# A nanobody against a YopX domain protein

The nanobody covered a largely β-strand surface of a YopX protein domain-containing protein from Bacillaceae, where hydrophobic and aromatic patches lay among charged side chains. Every structure and binding outcome here was predicted, and none was measured.

Target sequence: MIRKGTYAKYNGKEYRFVDLDDGTVNLVSHNSEENGFIHYDNDIYIKHVNVDTLEETYIINPYAKYKGEIFGVSNAEDGKVLLATSDAELGESFQFNLVDKYFYSKKVDLIEVEIIEDILPYSID

Starting nanobody: QVQLVESGGGLVQAGGSLRLSCAASGRTFRLYDFGWFRQAPGKERDIVAAITDNGFIIYYADSVKGRFTISRDNAKNTVYLQMNSLKPEDTAVYYCNASRPVFDELIVITSWGQGTQVTVSS

Modelled complex:
């Protein structure tokens, strides 16, 4: 749903990956029937590949525009996303819940926000 | 695993300023959240400030809010803690922490630096 972290093109398809910093990566999938992926834990499947097999690599930094303001965004349950800010005035004015005294968050439906992705090149040797 | 080296500590008079640096190794710096923690003798290690991987969310402990500023420079693989209006109560060993969820947050990798001493004299 929300895309965040390192992504690559592999055999014509985009995957999130974990850079192991040793010339290899673990491609990540949630599809149990994808060829060459093995079960890792819970609903996560991985494929260990050399960096040389990756065509494109990039970082995705997601943000949400909600009612005219920009927030941090992450996945939540049931088609929702979690908005976040450390700005107390902004959090209070948008009726966010205070978490751990310093952190404001709010679950909203994905349809209530505009997802903005800042896509940056990621160099992998 | 990212490796962290703190620097910039020292002895300073109350009311003075210091800037701590946390230099990180490897190409994965941009993927980590960073925090500064401190530990005074006989006390537990407490969070001071934190900054997310994209720099959008920043946290400060109440005791340092308005006096300390955390920042990150992705081009230099470095996290900073600018400490102004220092008080004797800020005396501690300061540690840099890097943390990163992997495999859709099932695993959180953490790394700590060796620490840098900050001493604030009256």
């Amino acid at each position: 749903m929300i895309r965040k972290g390192t992504y690559a093109k592999y055999n014509g398809k985009e995957y999130r990956f974990v850079d192991l910093d040793d010339g290899t990566v673990n491609l990540v999938s949630h599809n149990s029937e994808e060829n060459g992926f093995i079960h890792y834990d819970n609903d996560i499947y991985i494929k260990h590949v050399n960096v040389d097999t990756l065509e494109e690599t990039y970082i995705i930094n997601p943000y949400a525009k909600y009612k005219g303001e920009i927030f941090g965004v992450s996945n939540a349950e049931d088609g929702k996303v979690l908005l976040a800010t450390s700005d107390a005035e902004l959090g209070e004015s948008f009726q966010f819940n205070l978490v751990d005294k310093y952190f404001y968050s709010k679950k909203v439906d994905l349809i209530e926000v505009e997802i903005i992705e800042d896509i940056l090149p990621y160099s992998i040797d | 695993q990212v490796q962290l080296v703190e620097s910039g500590g020292g002895l300073v008079q109350a009311g003075g300023s210091l800037r701590l640096s946390c230099a990180a190794s490897g190409r994965t710096f941009r993927l980590y959240d960073f925090g500064w923690f401190r530990q005074a003798p006989g006390k537990e290690r407490d969070i001071v400030a934190a900054i997310t991987d994209n720099g959008f969310i920043i946290y400060y402990a109440d005791s340092v809010k308005g006096r300390f500023t955390i920042s990150r420079d992705n081009a230099k693989n470095t996290v900073y803690l600018q400490m102004n209006s220092l008080k004797p109560e800020d005396t501690a060993v300061y540690y840099c922490n890097a943390s990163r969820p992997v495999f859709d947050e099932l695993i959180v990798i953490t790394s700590w630096g060796q620490g840098t001493q900050v001493t604030v004299s009256s």

Numbering is sequential along each chain and follows no antibody scheme. Initially, CDR1 lay by target D19, D21 and I59, CDR2 covered target Y63, F71 and S86, and CDR3 reached target R16, V18 and Y40. Each mutant was built on the best design so far, the reference, and compared with it.

## CDR3 and the surface around target Y40

The mutant L31N, Y59N, L106Y was predicted to bind far more loosely than the starting design. Binder L31 had rested on target T6 and I59, binder Y59 on target Y102, and binder L106 on target D41, N42 and I44. No reliable pose emerged, perhaps because small, polar asparagines replaced these packing surfaces poorly.

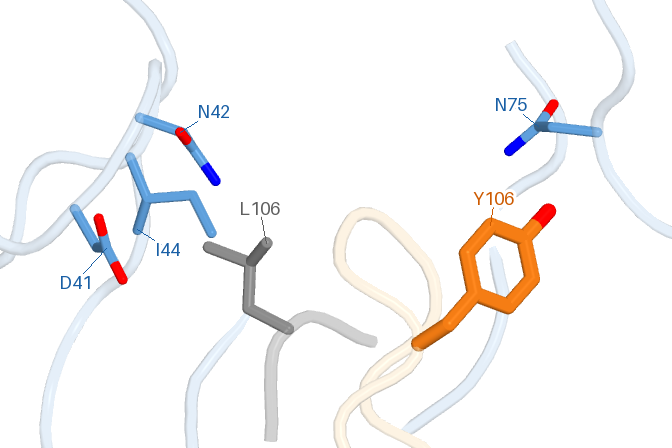
L106Y laid onto the reference pose near target D41, N42 and I44, with the old side chain gray, the new one orange and target residues blue. In every panel, a dashed line is a polar contact in that particular model; a bond that most other predictions lack is treated as absent in the text.

Bearing R27E, T28G and F103Y, the binder was expected to bind much less strongly. Binder R27 had formed salt bridges with target D19 and D21, T28 had touched target D19, and F103 had sat among target V18, Y40 and I46. Reversing a charge beside two aspartates was a plausible cost, but without a dependable pose the changes could not be separated.

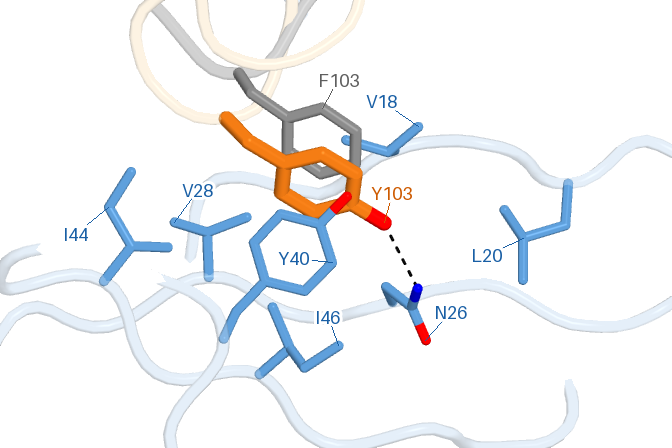
F103Y among target V18, N26, Y40 and I46.

With P101K, F103Y and I109L, predicted affinity rose sharply, and this mutant became the reference. Binder Y103 kept most of the phenylalanine's packing, traded target I44 for V28 and hydrogen-bonded to target N26, as suits a ring with a polar tip. Binder N54 also gained a hydrogen bond to target Y63. Neither K101 nor L109 of the binder made steady contact, so the tyrosine offered the clearest explanation, though it was not isolated.

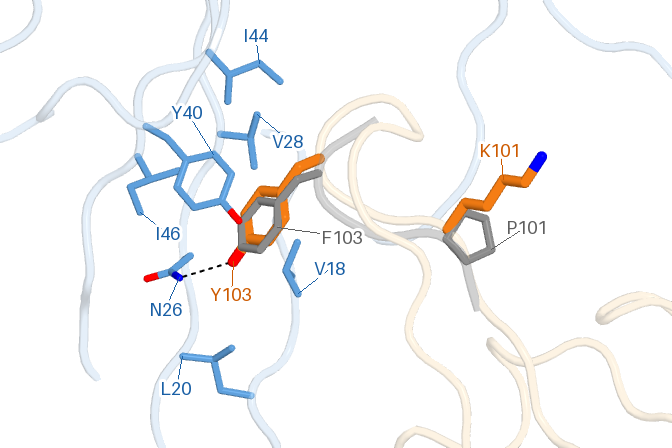
F103Y and P101K, with target V18, N26, V28 and Y40.

The combination I58N, Y103S, L106G was a large predicted setback, with no trustworthy pose. Serine could hardly fill the hollow that binder Y103 had occupied, and glycine removed the side chain lying on target Y40 and D41. Binder I58 had bonded to target S86 through its backbone, which asparagine could in principle also do.

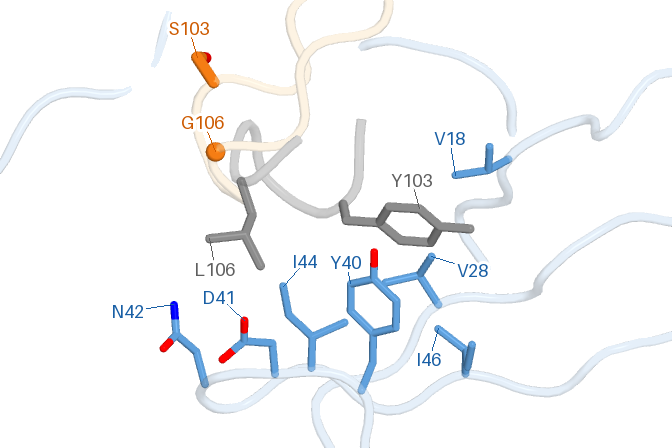
Y103S and L106G laid onto the reference pose by target V18, Y40 and D41.

## CDR1 and CDR2

Together, T28G, R30F and R100G strongly disfavored binding in the model. Binder T28 had lain against target D19 and D21, R30 against target I59, and R100 had only grazed the surface around target V18. The pose became uncertain. Phenylalanine may have fitted poorly where a flexible arginine had been, or the glycines may have loosened the loops.

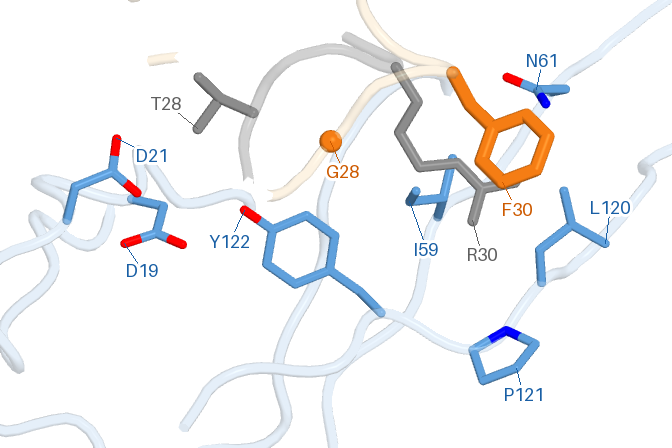
R30F and T28G near target D19, D21 and I59.

The mutant F56L, Y59F, L106F was predicted to be far looser than the reference. Binder F56 had spread across target Y63, I70, F71 and G72, whereas leucine kept only Y63 and added a backbone bond to target S86. Binder F59 moved from target Y102 to D100, F106 lay on target D41, N42 and I44, and CDR1 lost contacts with target D21. The shrunken packing at position 56 suggested that this patch suited a flat ring.

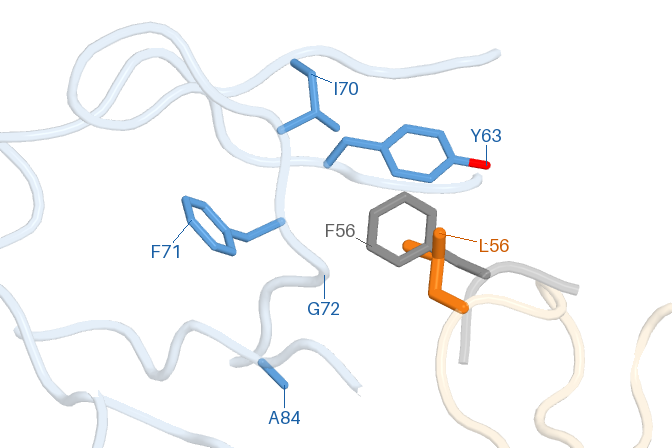
F56L against target Y63, I70, F71 and G72.

Carrying R30G, R100K and E105G, the binder was modelled to bind less strongly. Binder R30's packing on target I59 and E105's salt bridge with target R16 disappeared, and none of the new residues held steady contact. The pose shifted, with binder R27 leaving target D21 and gaining a salt bridge to D125, which apparently did not compensate.

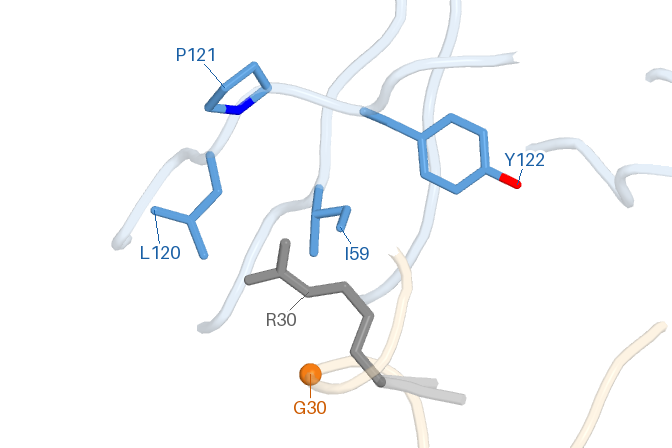
R30G beside target I59, P121 and Y122.

When R27E, T52D and S99T went in, computed affinity rose, making this the new reference. The pose shifted: binder position 27 gave up its salt bridges with target D19 and D21 and hydrogen-bonded to target S123 instead. Binder R30 left target I59 for a salt bridge with D118 and a backbone bond to N61, while binder positions 52 and 99 stayed out of steady contact. R27E had appeared in an earlier losing mutant, so its effect probably depended on its surroundings.

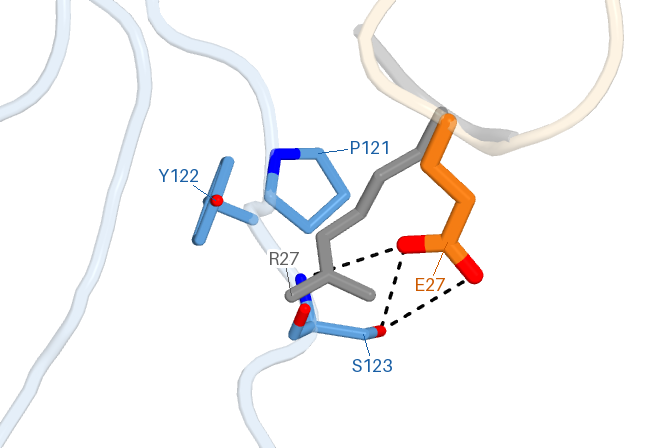
R27E near target P121, Y122 and S123.

## The CDR3 tip and its flanking contacts

The set F56Y, I57F, Y103M was a major predicted setback and gave no convincing pose. Methionine lacked the ring and hydroxyl with which binder Y103 had engaged target Y40 and N26. The enlarged CDR2 residues may also have crowded target F71 and A84, against which binder F56 and I57 had rested.

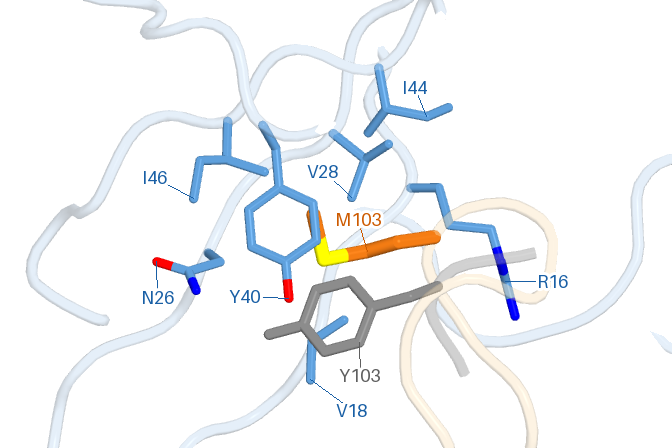
Y103M among target V18, N26, V28 and Y40.

In combination, Y59R, R100K and Y103R heavily disfavored modelled binding. Binder Y59 had lain on target Y102, and R100 had by then been hydrogen-bonded to target T6. No pose was reliable, but arginine at binder position 103 would have brought a charge among target V18, V28 and I46, a probable penalty.

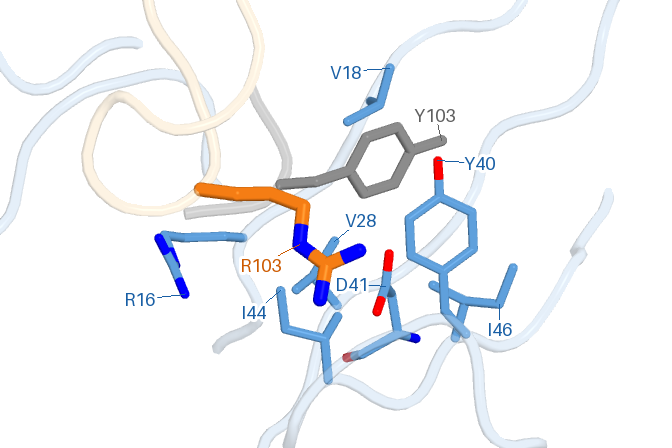
Y103R laid onto the reference pose by target V18, V28, Y40 and I46.

The mutant E27L, L31I, Y103F was expected to be much looser than the reference, and its pose was unresolved. It removed the polar groups that had bonded to target S123 and N26, and put a β-branched residue against target G5, T6 and I59. The result fitted a role for the tyrosine hydroxyl without proving one.

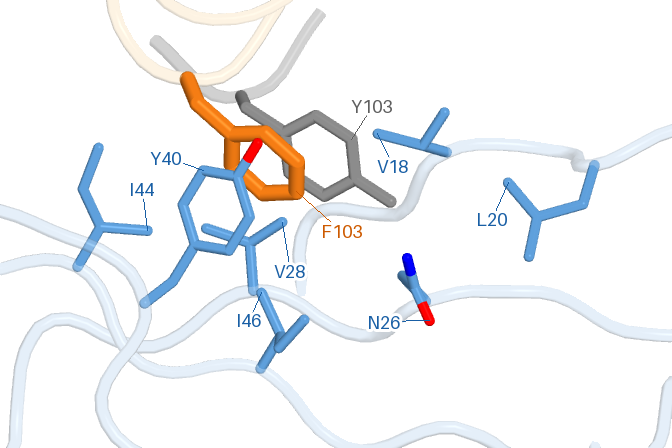
Y103F among target V18, N26, V28 and Y40.

With R100W, D104F and I107N, the binder was predicted to bind far less strongly, without a credible pose. Binder D104 had paired with target R16 and H30, despite a like charge nearby at target D43, and phenylalanine could replace neither bond. Tryptophan may have been too bulky beside target T6. Binder I107 had only brushed target Y40.

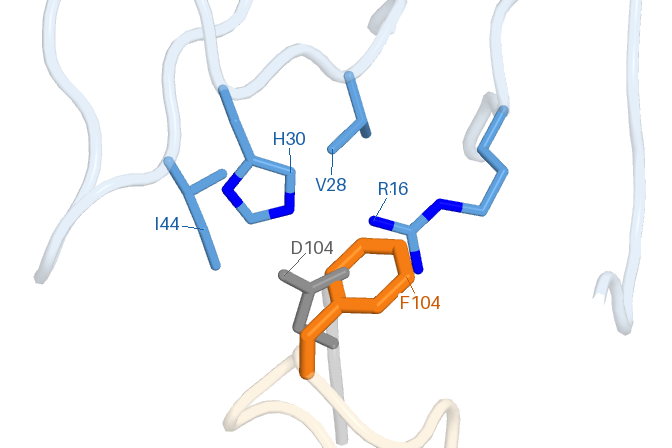
D104F laid onto the reference pose by target R16, H30 and I44.

## The strand at target R16 to D19 and the surrounding loops

On introducing T28G, G55A and R100G, predicted affinity increased, and all three were carried forward. Binder position 28 left target Y122 and formed a backbone-to-backbone hydrogen bond with target D19, an approach that glycine may have eased. In the shifted pose, binder E27 lay on target V18 and L20, and binder R30 returned from target D118 to I59. Binder G100 lost the bond to target T6, and A55 made no steady contact. Both glycines had failed earlier alongside R30F, on a different reference, so context again seemed to matter.

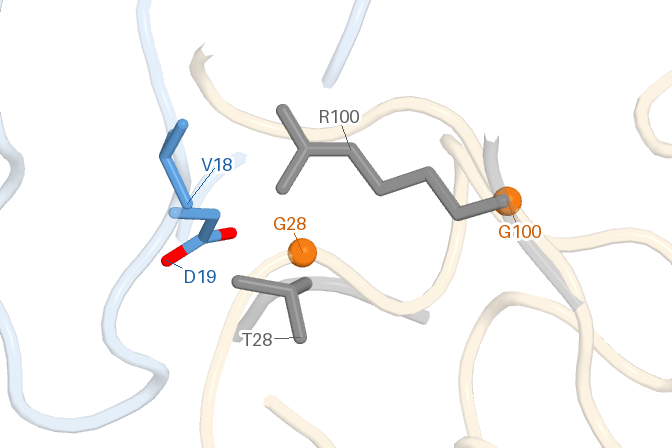
T28G and R100G near target V18 and D19.

The trio R30G, L31R, F56W was a severe computed setback. It removed binder R30's packing on target T6, I59 and Y122, put a charge where L31 had touched target G5, and enlarged the ring lying on target Y63, F71 and G72. With no dependable pose, any of these could have been responsible.

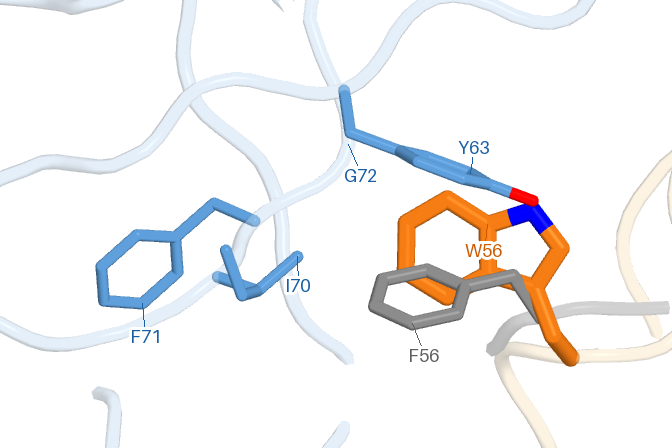
F56W against target Y63, F71 and G72.

Jointly, E27R, R30G and E105G were predicted to disfavor binding greatly, leaving the pose uncertain. Binder E105 had held a salt bridge with target R16 and a hydrogen bond to N75. Losing these along with R30's packing probably cost more than an arginine, replacing E27 beside target V18 and L20, could recover.

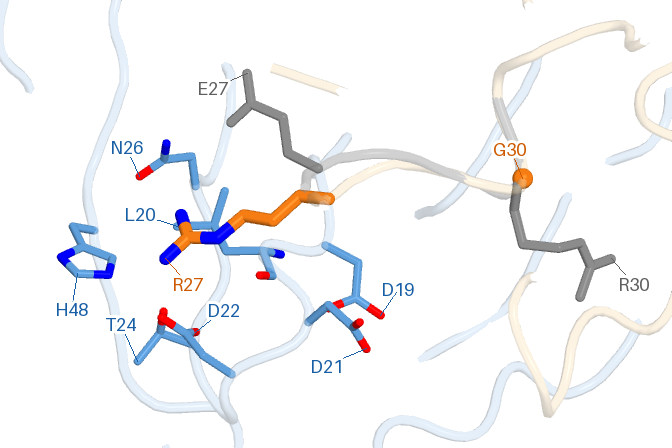
E27R and R30G laid onto the reference pose, with target D19, L20 and D21.

The mutant E27W, K101T, E105D was modelled as far looser than the reference, with no settled pose. In the reference, binder K101 had reached target S74 and N75, opposite the same region that E105 engaged through target R16 and N75. Threonine and aspartate may have been too short for these bonds, and tryptophan too large beside target V18 and L20.

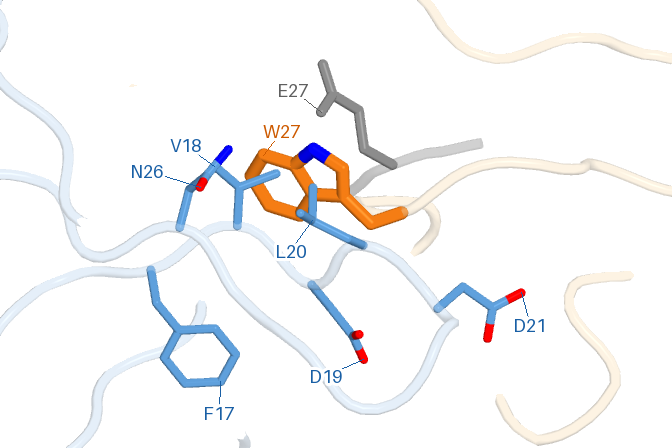
E27W laid onto the reference pose near target V18, D19 and L20.

Bearing G26W, G28Y and I57P, the binder was expected to bind much less strongly, and no pose was reliable. Large rings replaced binder glycines lying close to target D19, probably obstructing G28's backbone bond. Proline may have distorted CDR2 where I57 had covered target A84, T85, S86 and F103.

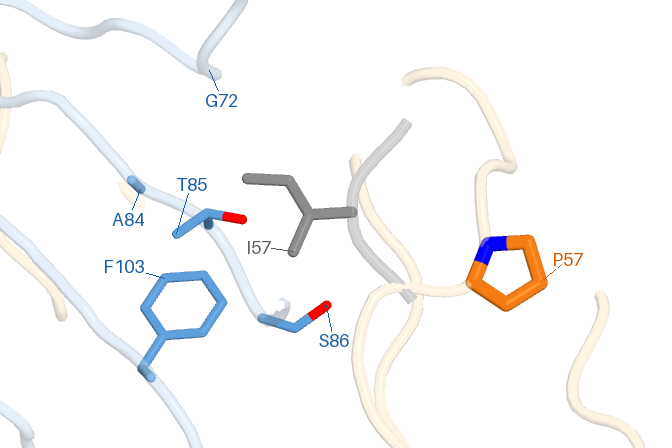
I57P laid onto the reference pose by target A84, T85, S86 and F103.

## The interface as a whole

The best design carried R27E, T28G, T52D, G55A, S99T, R100G, P101K, F103Y and I109L. It was predicted to bind far better than the start, with a confidently modelled interface.

Final nanobody: QVQLVESGGGLVQAGGSLRLSCAASGEGFRLYDFGWFRQAPGKERDIVAAIDDNAFIIYYADSVKGRFTISRDNAKNTVYLQMNSLKPEDTAVYYCNATGKVYDELIVLTSWGQGTQVTVSS

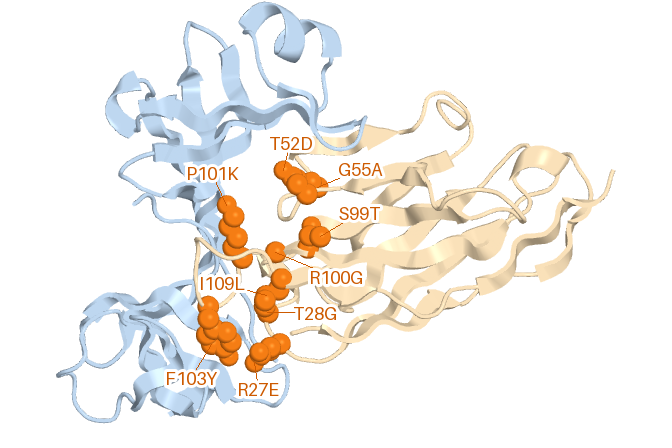
The final complex, with the target pale blue, the binder pale orange and side chains that differ from the start as orange spheres.

Because changes always came in groups, the preferences at single positions remain inferences. In CDR3, the predictions favored tyrosine at binder position 103, packed among target V18, V28, Y40 and I46 and bonded to N26. Around it they favored long, charged K101 and E105, reaching target S74, N75 and R16, and an aspartate at 104. In CDR2 they favored phenylalanine at 56 on target Y63 and F71, isoleucine at 57 on target A84 and F103, and tyrosine at 59 on target Y102. In CDR1 they favored arginine at 30 and leucine at 31. Glutamate at 27 and glycines at 28 and 100 were favored only in some combinations, with G28 bonding to the target's backbone at D19.

On the same predictions, the changes to avoid are replacing binder Y103, resizing F56, removing R30, shortening E105 and adding bulk at positions 26 to 28.